Biochemist: The target is a site-specific DNA-methyltransferase (adenine-specific) from Phormidesmis priestleyi, possibly just one domain of it: MIRDTNPRAVVAFMVKAIAPQVGETIHDPACGTAGFLVSAYKYLREKCQPKDWKILQSSLSGIEAKSLPLMLAQMNLLLNGVEYPDVERKNSLGTPINQIGVKDQVDVILTNPPFGGEEEAKIKDNFDPKMQTAETALLFLQLIMRLLKSQPNPGRARIVVPNGTLFGDGVSAKIKEKLLTEYIL

The starting design is a 71-residue minibinder: MIIVIVEGRLEGNGFIVRVEVELDDDDDEIVIDISISPPQDEPPDDDMIERVIELIKRLIEEAIRRLRRRR

In silico complex, binder last:
Amino acid sequence: MIRDTNPRAVVAFMVKAIAPQVGETIHDPACGTAGFLVSAYKYLREKCQPKDWKILQSSLSGIEAKSLPLMLAQMNLLLNGVEYPDVERKNSLGTPINQIGVKDQVDVILTNPPFGGEEEAKIKDNFDPKMQTAETALLFLQLIMRLLKSQPNPGRARIVVPNGTLFGDGVSAKIKEKLLTEYIL
Amino acid sequence: MIIVIVEGRLEGNGFIVRVEVELDDDDDEIVIDISISPPQDEPPDDDMIERVIELIKRLIEEAIRRLRRRR
């Protein structure tokens, strides 16, 4: 049940586009086997001066709910040179969103959160009543917007989302119809 | 690979949201970039988050319209 199925080229492209800097904190709240974290580490390693090596080593963090992907994430980070992988086993959506404070905020979020299915009712209670939904991707969007630093150095995120998950069947059907008629279908 | 990119901004203390739709042989994916434009004095509240989600919906609809033209 490993969720990291993104091609390496897509992951590398996303890291390059967001362009993290040494000294920035980077988080993946649904890290799978840590593909984004490893790619960010490799990108930053090429820019890192020897004096900043310790900062780079502590700048990456991840969360994964399932034990097997988490173990693979720890191994992946270790094998790529991160001496103390900061990855935890938990559900990022399991903390009430109003308990996310300034100390939890980060400079960069890179993630491909899990899609499909519905969250348990108690997970939805962690979110604003008017924003509660069973759709996992929409819950992760709310979480991510709370995890980004606001001032003095605003954070940024790059998020992969399936083409129909955010908006139900209407948007997904329109995208599929367009692809079938206009591209290579 | 075909990429359509649309961008929007909330007025005032807006988030900048960029949506790109990427087409490849195996999957199509939507990539959402979210950043907070300076100066932001306060973290986003629930009303701002709701407005960002509505902006994302509008940007995806615009991306779909542009994909139809790029055939």

Where do they meet?

Structural biologist: The binder's third strand pairs with the target strand running from A157 to V161, while its helix lies against target residues including M145, R146 and F167. All structures and binding outcomes here are computed, not measured.

Biochemist: What does I49L do? In the binder's helix, I49 rests against the target's Q142, M145 and R146.

Structural biologist: It comes out behind the starting design in the prediction. The variant has no reliable pose, so I can only guess that isoleucine's branching fits better.

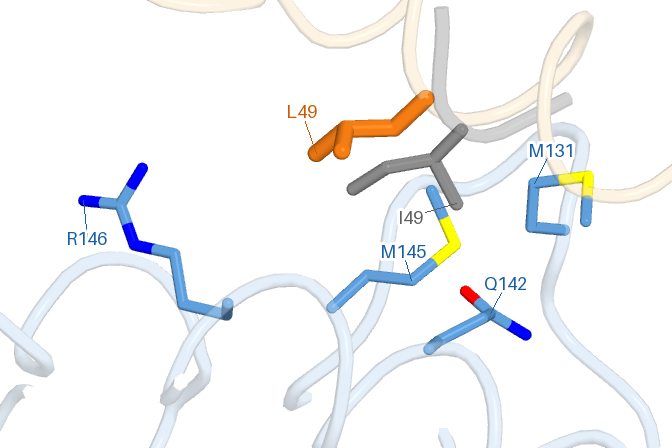
I49L beside target M131, Q142, M145 and R146, with the old side chain gray, the new one orange and target residues blue. Here and below, any dashes link polar atoms that lie close in one sampled model; some don't hold up in repeat predictions, and the text doesn't count them.

Biochemist: And D41T/V52L? Loop residue D41 grazes target Q151, and helix residue V52 touches target M145.

Structural biologist: The pair is predicted to be deleterious. The binder cannot be placed confidently; leucine may crowd M145, but either replacement could be responsible.

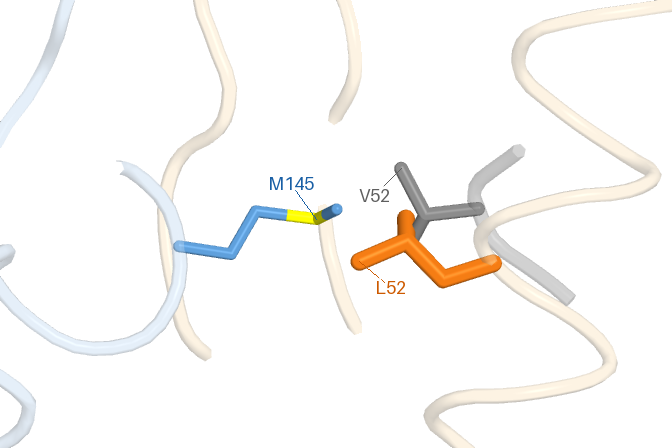
V52L near target M145, with the variant overlaid on the earlier pose.

Biochemist: Take D27T/E29L. D27, in a loop, has no steady partner; E29, on the pairing strand, lies against target V160.

Structural biologist: This is predicted to strengthen binding and becomes the current lead. L29 touches target V10 as well as V160, while T27 remains unengaged. Leucine probably suits those valines better than a carboxylate does, though the replacements are not separated.

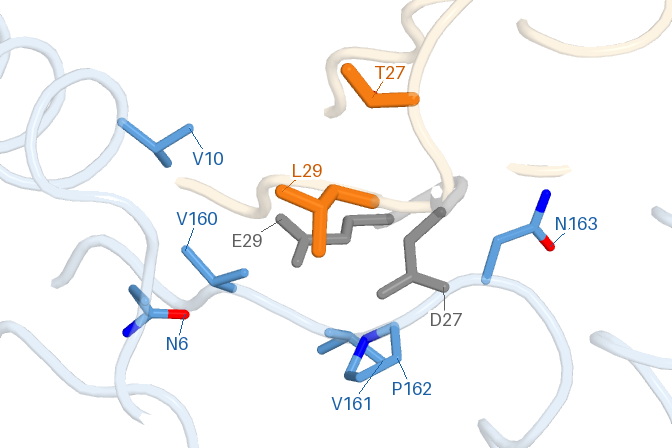
E29L and D27T near target V10, V160 and N163.

Biochemist: What about I34V/E42N? On the strand, I34 touches target M145 and pairs with the backbone of target A157. Loop residue E42 skims target S150.

Structural biologist: It falls behind the current lead in the prediction, without a trustworthy pose. Valine might leave a gap beside M145, but asparagine could also contribute.

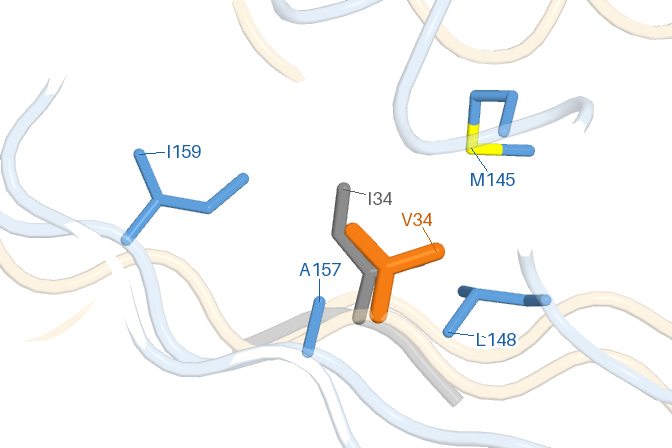
I34V among target M145, L148, A157 and I159.

Biochemist: How does I64R fare? In the current lead, this helix isoleucine has no steady target contact.

Structural biologist: It comes out far ahead in the prediction and is carried forward. R64 hydrogen-bonds to target N163 and to the backbone of target L166 and F167. Arginine's reach and multiple donors likely let it grip a loop whose polar groups isoleucine cannot satisfy.

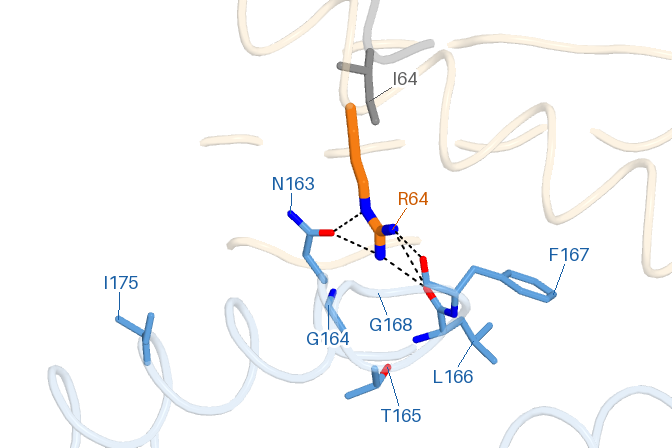
I64R beside the target loop containing N163, L166 and F167.

Biochemist: Consider L23M/I53E. L23, on the second strand, touches target N163; helix residue I53 meets target M131, Q142 and F167.

Structural biologist: Binding is predicted to weaken. M23 retains its contact, while E53 trades its packing for a hydrogen bond to Q142. That may be poor compensation for putting a charge among nonpolar neighbours.

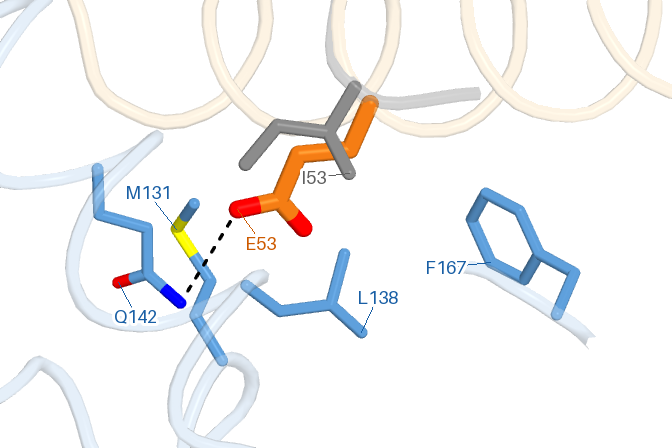
I53E among target M131, L138, Q142 and F167.

Biochemist: And K57R/R64Y? In the helix, K57 leans on target F167, and R64 makes those three loop bonds.

Structural biologist: The prediction puts it far behind. R57 still touches F167 and Y64 bonds to N163, but the bonds to the target backbone disappear, as does binder D28's bond to N163. A single hydroxyl probably cannot replace arginine's donors, although K57R may contribute.

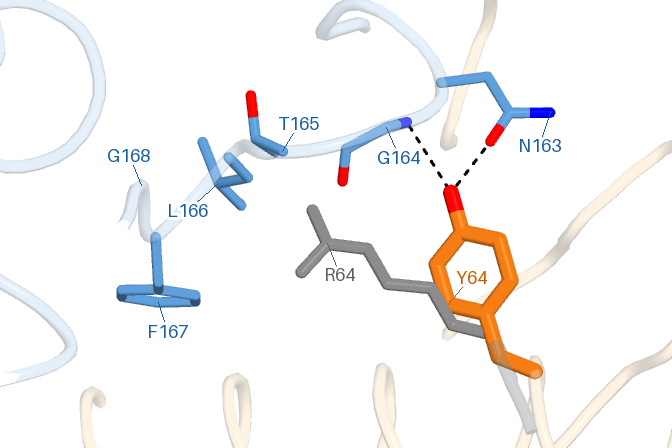
R64Y beside target N163, L166 and F167.

Biochemist: What happens with I53S alone, where isoleucine contacts target M131, Q142 and F167?

Structural biologist: That is predicted to be deleterious. Serine only brushes target M131 and L141. Together with the glutamate variant, this suggests that the position needs nonpolar bulk.

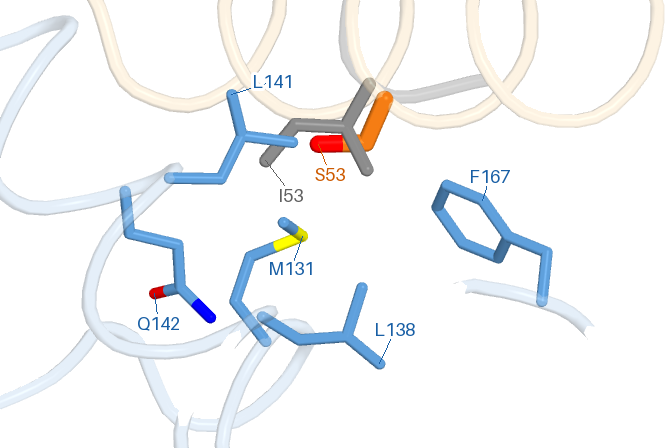
I53S among target M131, L141, Q142 and F167.

Biochemist: What of E22Q? On the second strand, E22 forms a salt bridge with target R158.

Structural biologist: It is predicted to weaken binding sharply, and no dependable pose emerges. Glutamine keeps roughly the same shape, so the missing charge is a plausible cause.

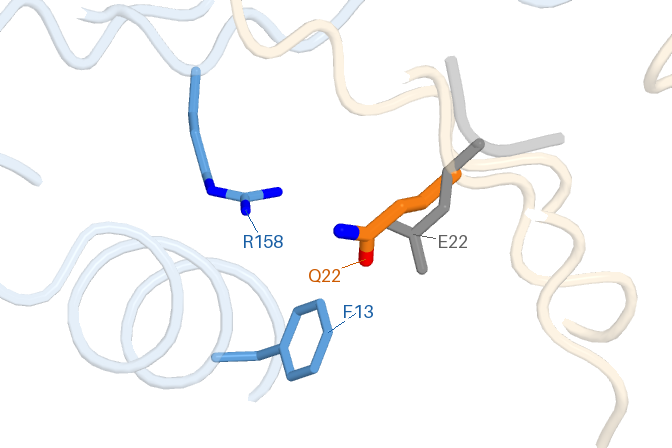
E22Q near target F13 and R158.

Biochemist: Take L29E/R64Y. L29 sits against target V10 and V160, while R64 bonds to the target's N163 loop.

Structural biologist: This lands far behind in the prediction. The pose shifts, E29 has no stable contact, and Y64 lies against target I175 and L179 instead. Losing both a nonpolar patch and a polar anchor probably explains it.

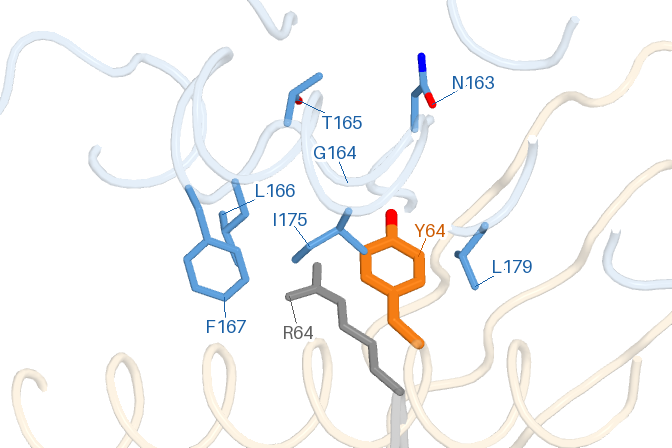
R64Y near target N163, F167, I175 and L179.

Biochemist: How about P43V? This loop proline only just reaches target Q105.

Structural biologist: It is predicted to be beneficial, giving us a new current lead. V43 settles against target G101 and R146, and binder I49 gains target M131. Removing proline's ring may let the loop present a nonpolar side chain more effectively.

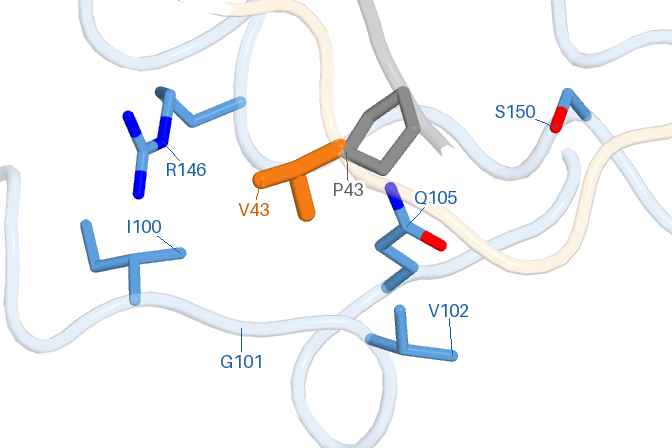
P43V near target G101, Q105 and R146.

Biochemist: And L29K/D41Q? L29 now touches target V10, V160 and L180; D41 grazes target V102 and Q151.

Structural biologist: A large loss of binding is predicted. The binder shifts, K29 keeps only V160, and Q41 has no steady partner. Either charge seems ill suited to position 29, though neither appears without another replacement.

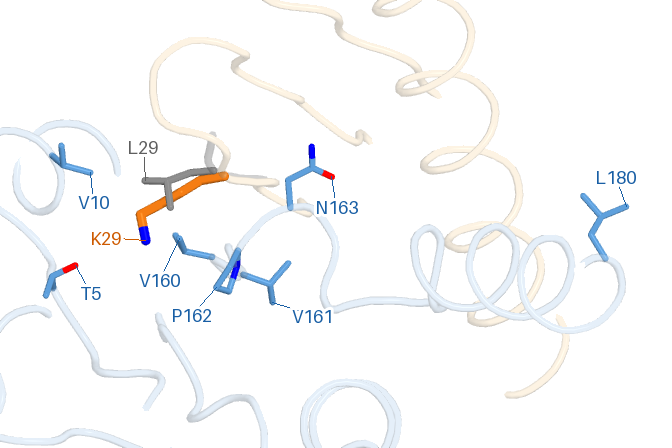
L29K near target V10, V160 and L180.

Biochemist: What does I36A do? This strand residue touches target M145 and L148 and pairs with the backbone of target G155.

Structural biologist: It is predicted to be neutral, so the current lead stays. Alanine loses the packing but keeps the backbone bond. New contacts, from binder P38 to target S150 and binder P44 to target R146, may compensate.

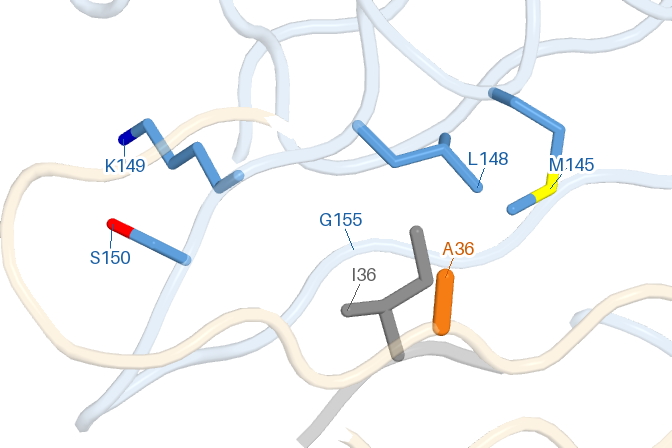
I36A near target M145, L148 and G155.

Biochemist: Consider I30R/R64Y. I30 pairs with target V161 and rests against it and N163; R64 holds the adjoining target loop.

Structural biologist: This is predicted to be strongly deleterious. With no credible pose, I cannot apportion blame, but both replacements could disturb the region around N163.

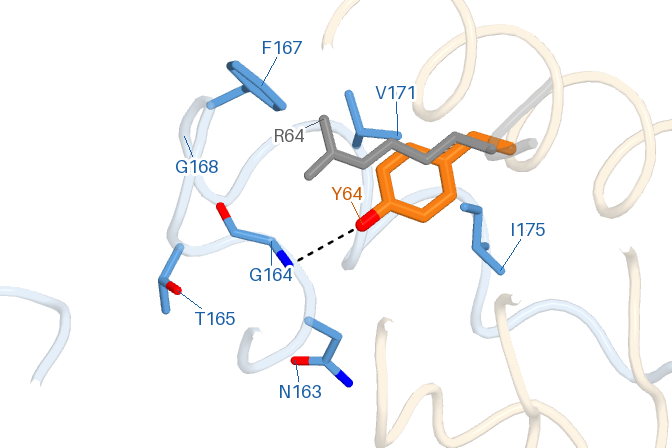
R64Y near target N163, F167 and I175.

Biochemist: And P39E/K57L? Loop residue P39 lies against target S150 and Q151, and K57 against target F167.

Structural biologist: It comes out behind in the prediction. L57 reaches target L138, L166 and I175, but E39 scarcely touches Q151. Binder R64 loses its bond to F167, and binder E22 its salt bridge. Those losses may outweigh the added packing.

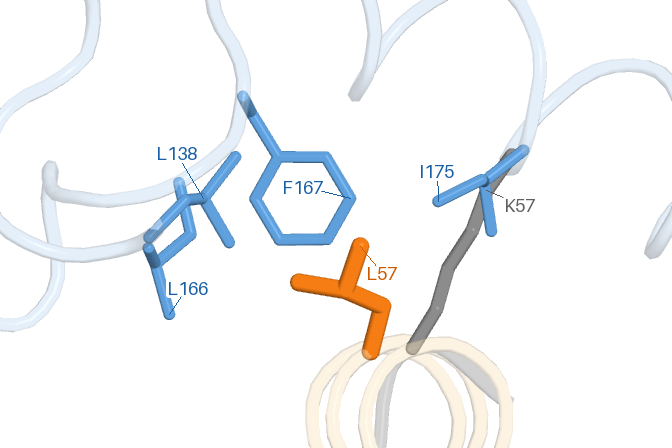
K57L among target L138, L166, F167 and I175.

Biochemist: What about D41W, where the loop aspartate only skims target V102 and Q151?

Structural biologist: Predicted binding is much weaker, and the pose is uncertain. The original light contacts don't explain so large an effect.

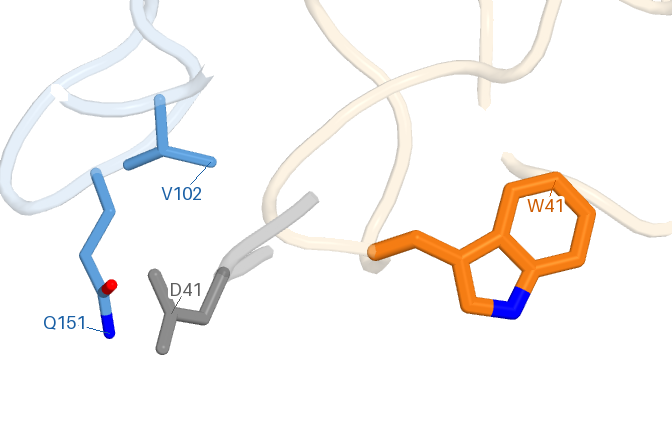
D41W near target V102 and Q151, with the variant overlaid on the earlier pose.

Biochemist: Take D28S. At the start of the pairing strand, D28 bonds to target N163 through both backbone and side chain, and forms a salt bridge with target K176.

Structural biologist: The variant trails far behind in the prediction and has no convincing pose. Serine is shorter and uncharged, so it probably cannot maintain that network.

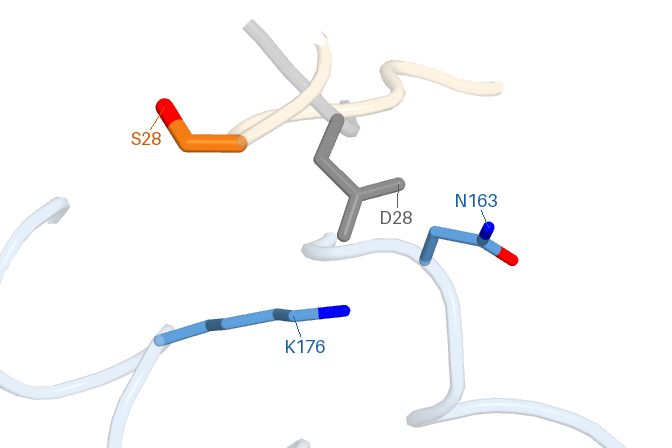
D28S near target N163 and K176, with the variant overlaid on the earlier pose.

Biochemist: How does D24N/P38G fare? On the second strand, D24 forms a salt bridge with target R3; loop residue P38 brushes target S150.

Structural biologist: It comes out ahead in the prediction and is kept. N24 has no steady contact, but G38 makes backbone hydrogen bonds to target S150 and Q151. Glycine offers flexibility and the amide hydrogen that proline lacks, a likely explanation, though its effect is not isolated. Binder E22's salt bridge also disappears, so that bridge alone may not explain the E22Q result.

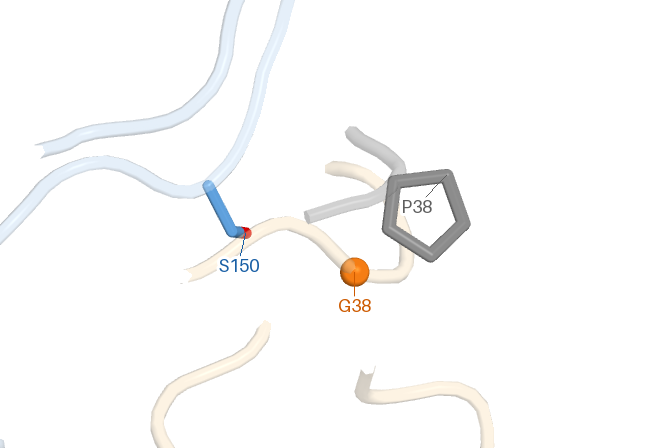
P38G beside target S150, with the old binder overlaid on the new pose.

Biochemist: Which design is best overall?

Structural biologist: That one, carrying D24N/D27T/E29L/P38G/P43V/I64R. It has a confident modelled interface and is predicted to bind far better than the start: MIIVIVEGRLEGNGFIVRVEVELNDDTDLIVIDISISGPQDEVPDDDMIERVIELIKRLIEEARRRLRRRR

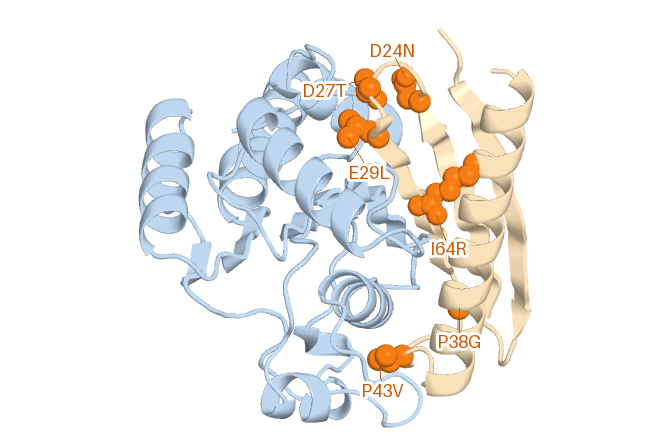
The final complex, with the target pale blue, the binder pale orange and side chains differing from the start as orange spheres.

Biochemist: So what does this target want from a binder?

Structural biologist: The predictions favor a strand, binder residues 28 to 36, paired along the target backbone from N163 to G155. They favor aspartate at 28 for target N163 and K176, a nonpolar side chain at 29 for target V160 and L180, and arginine at 64 for the target's N163 loop. The helix does best with isoleucines at 49 and 53 near target Q142. In the connecting loop, valine at 43 helps, and glycine at 38 probably does. Glutamate at 22 is worth keeping, while the side chain at 36 appears dispensable.

They argue against tryptophan at 41 and polar residues at 53. Charge at 29 and tyrosine at 64 also look best avoided, although that evidence comes only from combined replacements.